Our target is a glutaredoxin-related protein from Bacillaceae: MKIVLYSKENCCLCDEAKDILRELQVEWEEVDIYKDERLLERYHLMIPVIEMNGDIVAYGRIHKDVIRKRLQQIRSS

We start from this antibody Fv, with its heavy chain (HC) and light chain (LC) each numbered sequentially: VH: EVTLKESGPALVKPTQTLTLTCTFSGFSLSTSGSFLGWIRQPPGKALEWLANIVREDITNYNPSLKNRLTISKDTSKNQVVLTMTNMDPVDTATYYCARFRPEGLTVWGQGTMVTVSS VL: DIQMTQSPSSLSASVGDRVTITCLASEDIDDELAWYQQKPGKAPKLLIYAADNLQSGVPSRFSGSGSGTDYTLTISSLQPEDFATYYCQQQLTPLTTFGGGTKVEIK

Computed backbone of the complex, before any changes:
Amino acid sequence: MKIVLYSKENCCLCDEAKDILRELQVEWEEVDIYKDERLLERYHLMIPVIEMNGDIVAYGRIHKDVIRKRLQQIRSS
Amino acid sequence: EVTLKESGPALVKPTQTLTLTCTFSGFSLSTSGSFLGWIRQPPGKALEWLANIVREDITNYNPSLKNRLTISKDTSKNQVVLTMTNMDPVDTATYYCARFRPEGLTVWGQGTMVTVSS
Amino acid sequence: DIQMTQSPSSLSASVGDRVTITCLASEDIDDELAWYQQKPGKAPKLLIYAADNLQSGVPSRFSGSGSGTDYTLTISSLQPEDFATYYCQQQLTPLTTFGGGTKVEIK
Repeated sequence: MKIVLYSKENCCLCDEAKDILRELQVEWEEVDIYKDERLLERYHLMIPVIEMNGDIVAYGRIHKDVIRKRLQQIRSS
Repeated sequence: EVTLKESGPALVKPTQTLTLTCTFSGFSLSTSGSFLGWIRQPPGKALEWLANIVREDITNYNPSLKNRLTISKDTSKNQVVLTMTNMDPVDTATYYCARFRPEGLTVWGQGTMVTVSS
Repeated sequence: DIQMTQSPSSLSASVGDRVTITCLASEDIDDELAWYQQKPGKAPKLLIYAADNLQSGVPSRFSGSGSGTDYTLTISSLQPEDFATYYCQQQLTPLTTFGGGTKVEIK
């Protein structure tokens, strides 16, 4: 399973998202959208964005319950 | 040059559904990352954000109004459409379409005044 | 959810005055704050983004400052064309919110 966090520097909502991922004991790749114009245009209104296996599972203000349920669904398939 | 123009009825009766259309030019909604939003302003009052559409499948709504709002896009017509149900006189306002960029709301339409009255 | 409290709601000033307008966010917004100018009958115009970045074409007498929850717009020397209403807006979340506005009037 591949988890990607789209983020930027100096981002309190991104820090909250990372805290949730740490609490759920998962690894993720962090991608700074300001390093890539295409990512900035796509995600600038939505960050942080969590993708799992290429699908957006949560964005903006992220809730632990949403991520936990999605992890359970993917792990049980 | 990016331009936005709002269109819709100037007068709506209470309980009716308002449909507003934002027609744009100078960019394409067929590319990912293109997005528009709606803001309203009652006469003499503050700006209030209503909704935005970031991608075809991703929409966001003002939580106090979300049961009344629907935003969608029609890429074949270069249009974004806002629908607001159960209109009331307190909803009388100028309604703006605006384009979101990383900097903020960089391009605004001229606005359209909608009066809700019997 | 994030509330923006803008003050004052109005002020009177003379040409040449230094004007400051404040915006207080209900939580830390990471400098994701924009300032807009609006003249009667016109759409708002972006002045400042990301708390302190001047938008292209905006006069250098406008500046933004602050961090966390407290933000300020300053006009260093008020000009006749600056009499308008000013709004702050948080852009931290997709559910963006505006402040209540500050009307700057001629004294």

All the structures and binding effects here are computed rather than measured, so they may be mistaken.

## Design 1

Together, HC Val54Thr, LC Asp28Ser and LC Leu92Ile make predicted binding about the same. HC Thr54 gives up valine's packing against target Met46, while HC Glu56 gains a salt bridge to target Arg42, so perhaps loss and gain cancel. LC Ile92 still rests on target Leu13, and LC position 28 only grazes target Cys12 either way. The starting sequence remains our template, the best design so far.

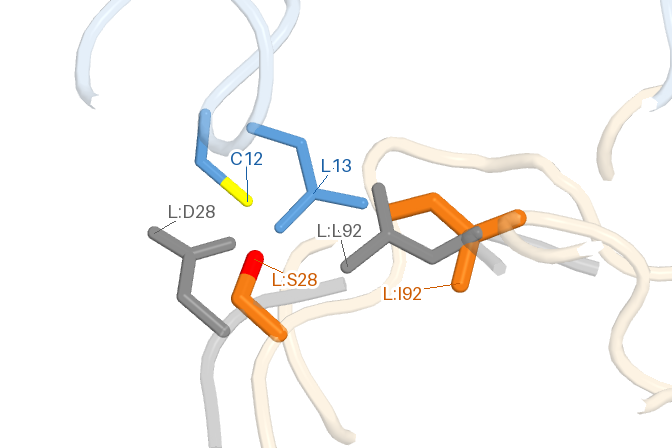
LC Leu92Ile and Asp28Ser near target Cys12 and Leu13, with old side chains gray, new ones orange and target residues blue. Dashes in these pictures mark polar contacts in a single prediction; the text counts only contacts that most of the models share.

## Design 2

Relative to the template, HC Arg55Glu, HC Arg101Gln and LC Leu92Trp are predicted to disfavor complex formation. Glutamate at HC 55 might relieve a like-charge encounter with target Arg42, but glutamine at HC 101 cannot keep the salt bridge to target Glu41, and tryptophan adds bulk beside target Leu13. No reliable pose emerges, so we cannot assign the blame.

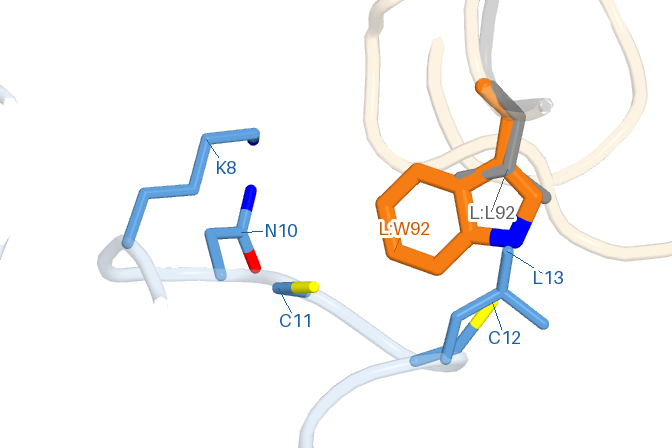
LC Leu92Trp, laid onto the template's pose, near target Lys8 and Asn10 through Leu13.

## Design 3

Now we look at HC Gly33Pro with LC Leu92Tyr. The prediction: essentially no effect on binding. The proline packs against target Glu41 and Arg42, which glycine hardly reaches. The tyrosine keeps the packing on target Leu13 and adds a hydrogen bond to its backbone. But LC Asp30 stops packing on target Cys12, possibly offsetting these gains. We keep neither mutation.

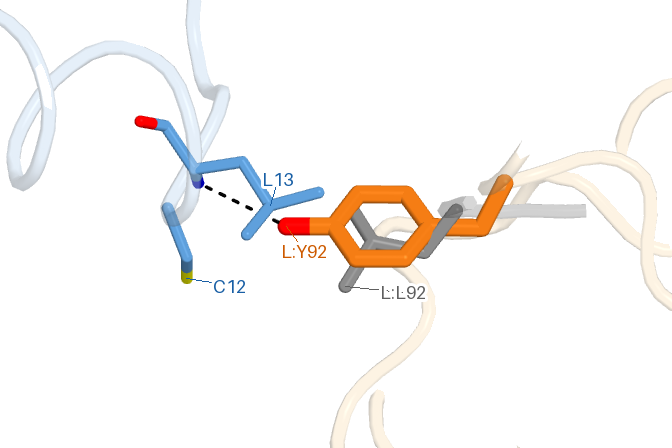
LC Leu92Tyr beside target Cys12 and Leu13.

## Design 4

We assess HC Phe100Thr, LC Asp30Arg and LC Pro94Met; this binder is predicted to underperform the template badly. In the template, these positions meet target Leu45, Cys12 and Tyr59, respectively. We remove a ring, reverse a charge and loosen a loop all at once, and the resulting complex is too uncertain to tell us which matters most.

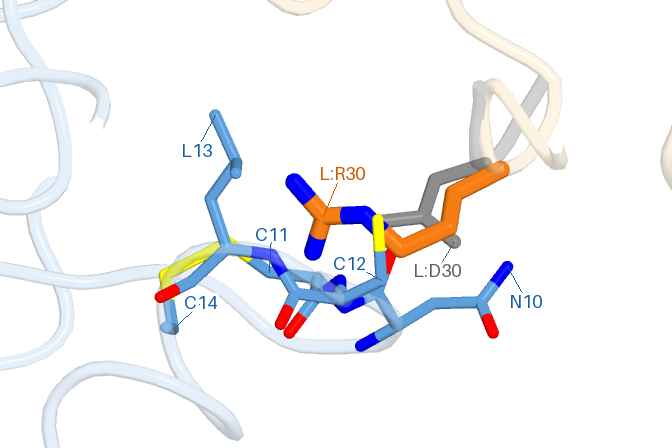
LC Asp30Arg, overlaid on the template's pose, with target Asn10 through Cys14.

## Design 5

We evaluate LC Asp30Glu alone, and this binder is expected to bind more weakly than the template. The aspartate, in CDR-L1, packs against target Cys12 and hydrogen-bonds to its backbone. Glutamate keeps the charge but adds a methylene. That extra reach may fit poorly in this template, though we have no dependable pose to check.

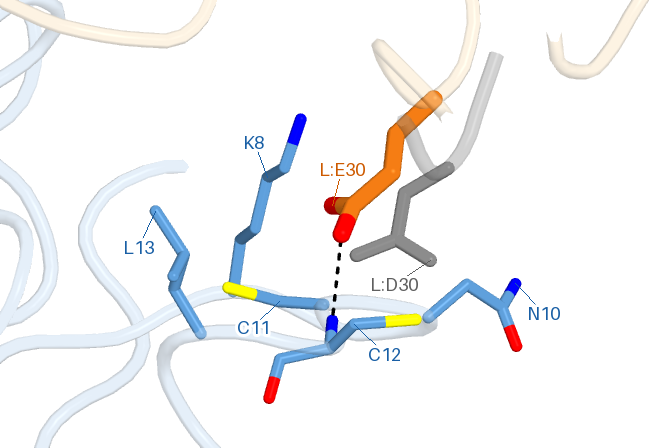
LC Asp30Glu with target Lys8 and Asn10 through Leu13.

## Design 6

HC Phe35Ala with HC Asn60Asp makes little difference to computed binding. Alanine loses most of the ring's contact with target Leu45, while aspartate preserves both the hydrogen bond and the packing with target Tyr59. LC Pro94 also picks up target Gly60. The HC 35 ring seems dispensable in this pairing, but the template stays.

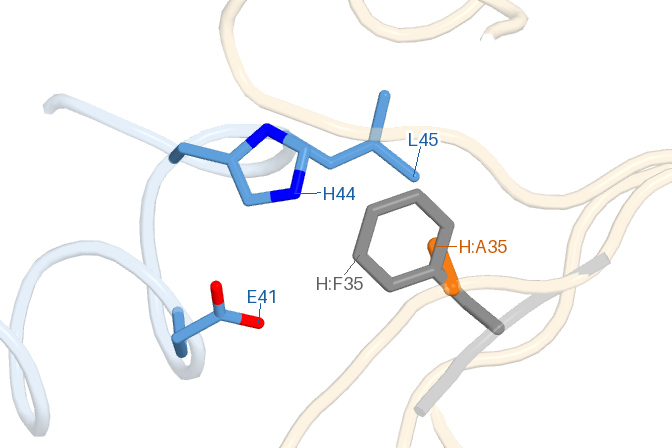
HC Phe35Ala near target Glu41, His44 and Leu45.

## Design 7

Compared with the template, LC Asp30Val is predicted to disfavor the complex. Valine's branched, nonpolar side chain cannot make aspartate's hydrogen bond to the backbone of target Cys12. That is a plausible cost, although the pose is uncertain. Since glutamate also falls short here, shape may matter alongside polarity.

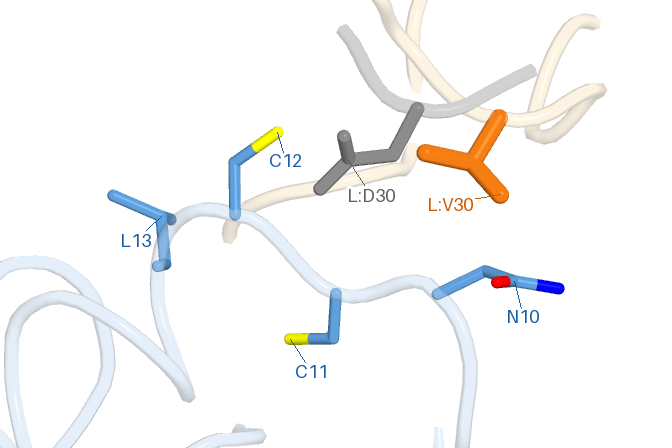
LC Asp30Val beside target Asn10 through Leu13.

## Design 8

Next comes LC Thr93Tyr. The predicted call: it reduces binding. This CDR-L3 threonine only brushes target Leu13 and Arg61, yet with tyrosine the binder cannot be placed reliably. A light contact need not mean spare room: the ring might crowd the interface or reshape the loop.

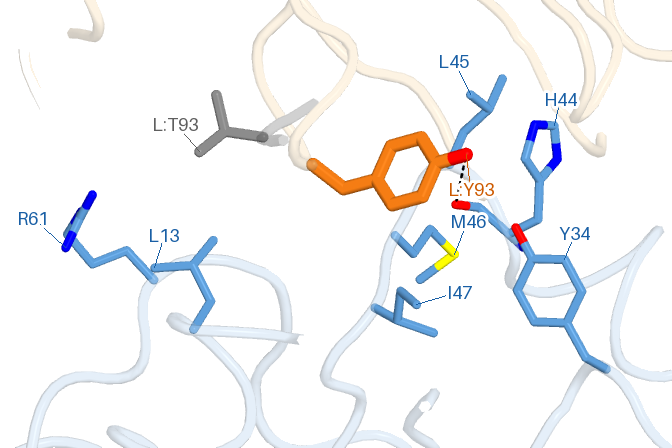
LC Thr93Tyr among target residues including Leu13, Leu45 and Arg61.

## Design 9

When we assess HC Phe100Gly, the binder falls far below the template in predicted binding. The phenylalanine in CDR-H3 lies against target Leu45. Glycine removes that hydrophobic surface and frees the backbone, and no convincing pose remains. This single mutation suggests that losing the ring could also account for much of Design 4's decline.

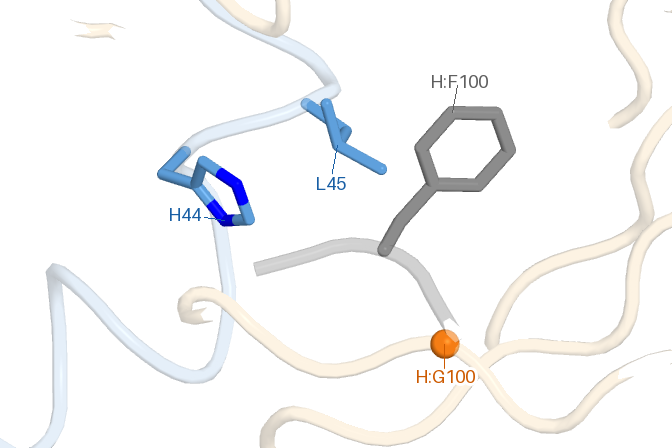
HC Phe100Gly beside target His44 and Leu45.

## Design 10

We evaluate LC Glu27Lys, Asp30Leu and Glu32Lys, and modelled binding is far weaker than the template's. LC Glu27 normally pairs with target Arg61, and LC Glu32 with target Lys8. Lysines would put positive against positive at both sites, while leucine forfeits the hydrogen bond to target Cys12. The geometry is unresolved, but this surface appears to prefer an acidic CDR-L1.

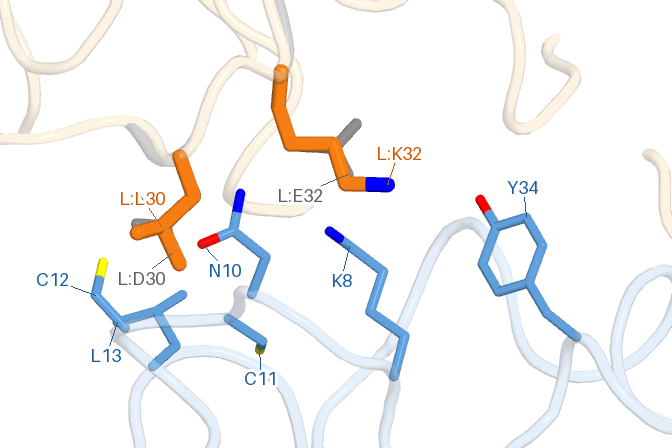
LC Asp30Leu and Glu32Lys, placed on the template's pose, with target residues including Lys8 and Cys12.

## Design 11

HC Val54Leu with HC Phe100Tyr makes predicted binding much stronger. Both positions keep their partners: HC Leu54 packs on target Met46, and HC Tyr100 on target Leu45. Around them, new packing joins HC Ser32 to target Arg42, HC Arg55 to target Tyr43, and LC Thr96 to target Leu45, although HC Ile58 leaves target Met46.

Slightly larger side chains may seat the binder more snugly on this hydrophobic patch. We cannot split the credit, and both mutations enter our new template.

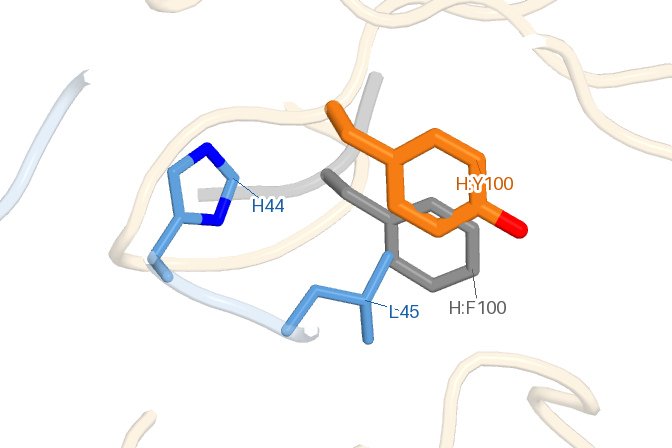
HC Phe100Tyr beside target His44 and Leu45.

## Design 12

Relative to this new template, HC Arg55Ser with HC Pro102Ile is predicted to strongly disfavor complex formation. Despite the like charge of target Arg42, HC Arg55 hydrogen-bonds to that residue's backbone and to target Tyr43. It also packs against both and target Met46, and forms a salt bridge with target Glu51. Serine is probably too short for all that. Isoleucine may also disturb the turn where HC Pro102 meets target Leu40 and His44, but we get no trustworthy structure.

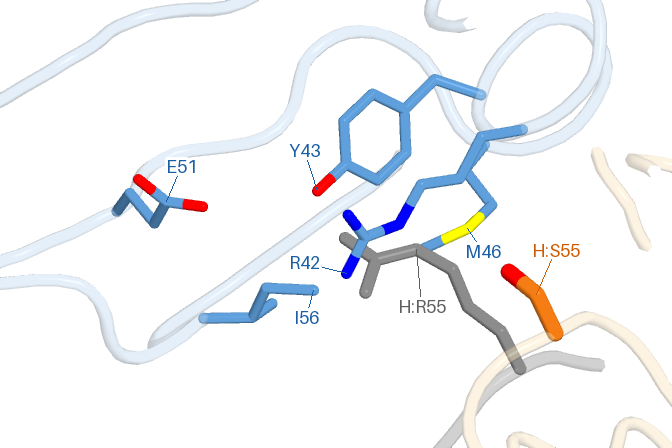
HC Arg55Ser with target Arg42, Tyr43, Met46, Glu51 and Ile56.

## Design 13

We turn to HC Arg55Trp, HC Arg101Tyr and LC Thr93Trp. The prediction: sharply reduced binding. Aromatic rings cannot replace the arginines' salt bridges to target Glu51 and Glu41. Tryptophan at LC 93, near target Leu45 and Arg61, also adds bulk where tyrosine fares poorly. Without a settled pose, all three remain suspects.

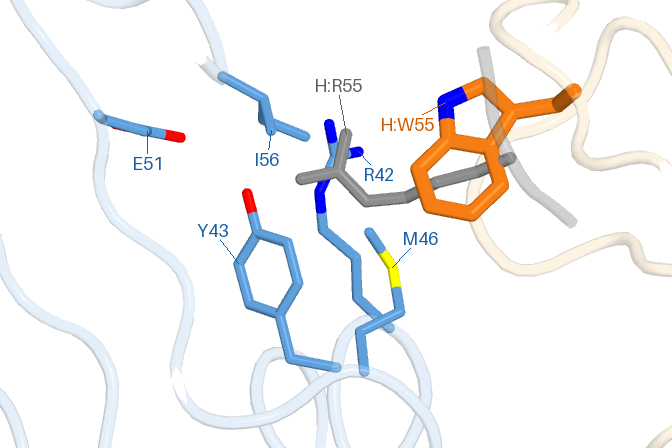
HC Arg55Trp with target Arg42, Tyr43, Met46, Glu51 and Ile56.

## Design 14

We assess LC Pro94Ala; the binder is predicted to outperform the template. Proline packs against target Tyr59, whereas alanine only skims that residue and target Leu45. HC Ser32 also loses its packing on target Arg42. The contacts do not explain the gain; perhaps CDR-L3 settles more comfortably without proline's constraint. We carry the alanine forward.

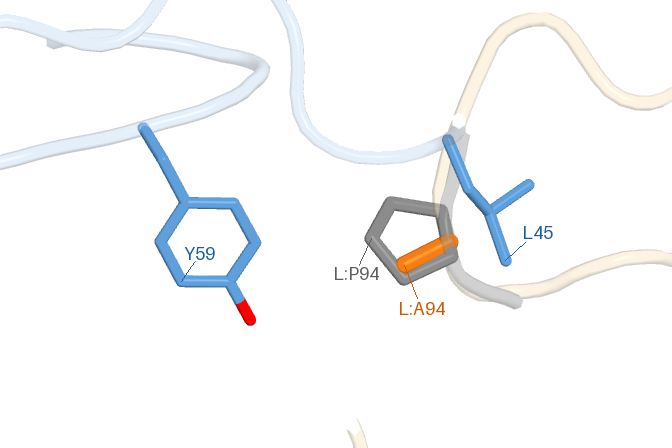
LC Pro94Ala near target Leu45 and Tyr59.

## Design 15

We evaluate HC Asn60Glu, LC Asp30Glu and LC Asp52Ser. This binder is expected to bind more strongly than the template, and replaces it. HC Glu60 keeps the hydrogen bond to target Tyr59, LC Glu30 keeps both interactions with target Cys12, and LC 52 has no stable target contact before or after. HC Phe35 and Ile58 gain packing on target Leu45 and Met46, respectively, while HC Arg55 loses its packing on target Arg42, Tyr43 and Met46.

Remember that LC Asp30Glu alone weakens predicted binding in Design 5. Its companions may outweigh a cost, or the altered template may accommodate it.

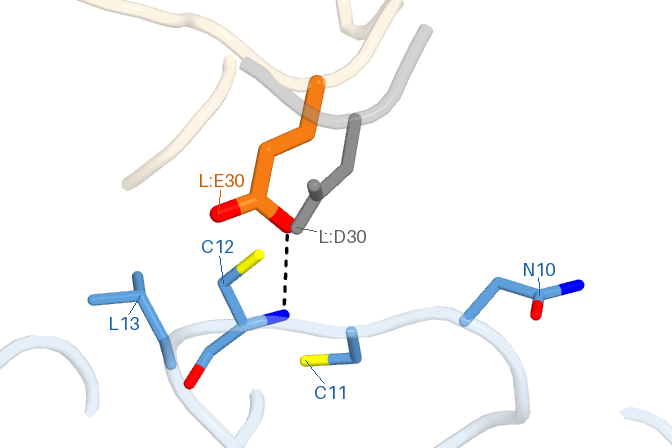
LC Asp30Glu beside target Asn10 through Leu13.

## Design 16

HC Arg101Gly with LC Glu32Asp makes computed binding much weaker. The shorter LC Asp32 still reaches target Lys8, but HC Gly101 loses the salt bridge to target Glu41 and merely grazes target His44. HC Arg55 trades its backbone hydrogen bond with target Arg42 for packing, and LC Thr96 gains contact with target Leu45. The missing bridge is the likelier cause, though neither mutation is tested alone.

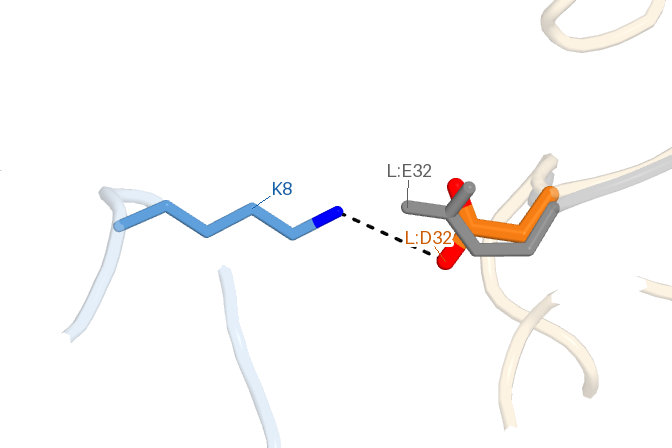
LC Glu32Asp beside target Lys8.

## Design 17

Against the template, HC Arg55Thr with HC Tyr100Thr is predicted to disfavor the complex heavily. HC Thr55 packs on target Arg42, Tyr43 and Met46 but lacks arginine's backbone hydrogen bond. HC Thr100 scarcely reaches target His44 and Leu45, and HC Ile58 loses target Met46. A new salt bridge from HC Glu56 to target Arg42 apparently cannot compensate. Once again, a large drop accompanies losing the ring at HC 100.

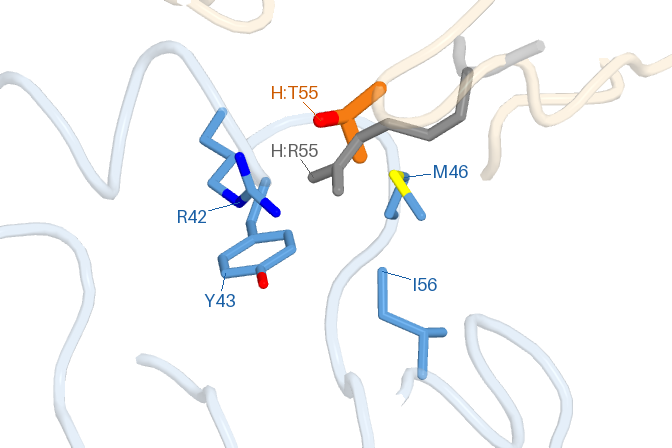
HC Arg55Thr with target Arg42, Tyr43, Met46 and Ile56.

## What the predictions favor

Our best binder is Design 15, predicted to bind far better than the start. It carries HC Val54Leu, Asn60Glu and Phe100Tyr, plus LC Asp30Glu, Asp52Ser and Pro94Ala.

Here is its sequence: VH: EVTLKESGPALVKPTQTLTLTCTFSGFSLSTSGSFLGWIRQPPGKALEWLANILREDITEYNPSLKNRLTISKDTSKNQVVLTMTNMDPVDTATYYCARYRPEGLTVWGQGTMVTVSS VL: DIQMTQSPSSLSASVGDRVTITCLASEDIEDELAWYQQKPGKAPKLLIYAASNLQSGVPSRFSGSGSGTDYTLTISSLQPEDFATYYCQQQLTALTTFGGGTKVEIK

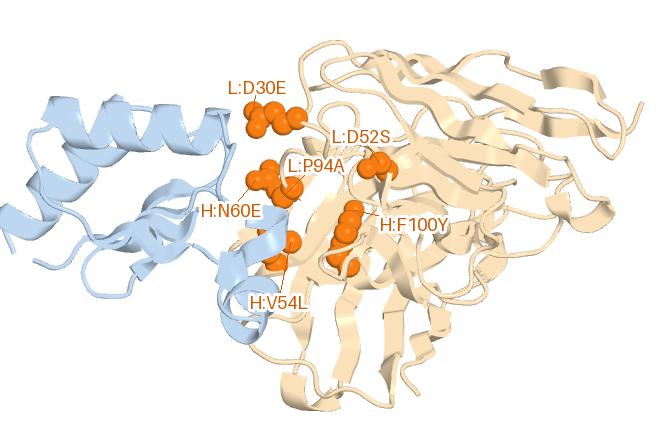
The final complex, with the target pale blue, the binder pale orange and side chains that differ from the start as orange spheres.

So what does this target want? In the final, confidently modelled interface, hydrophobic side chains cover target Leu45 and Met46. The predictions favor an aromatic ring at HC 100, best as tyrosine paired with HC Leu54. HC Phe35 and Ile58 add packing there, HC Pro102 meets target Leu40 and His44, and LC Leu92 covers target Leu13. At LC 94, alanine is preferred to proline.

Around that patch, they favor complementary charges: HC Arg101 for target Glu41, LC Glu27 for target Arg61, and LC Glu32 for target Lys8. They also favor hydrogen bonds, from HC Arg55 to the backbone of target Arg42, from a polar HC 60 to target Tyr59, and between an acidic LC 30 and the backbone of target Cys12.

They argue against small residues at HC 100, bulky rings at LC 93 and nonpolar residues at LC 30. Positive charges in CDR-L1 and replacements for HC Arg55 or Arg101 also look costly, though that evidence comes only from combined mutations.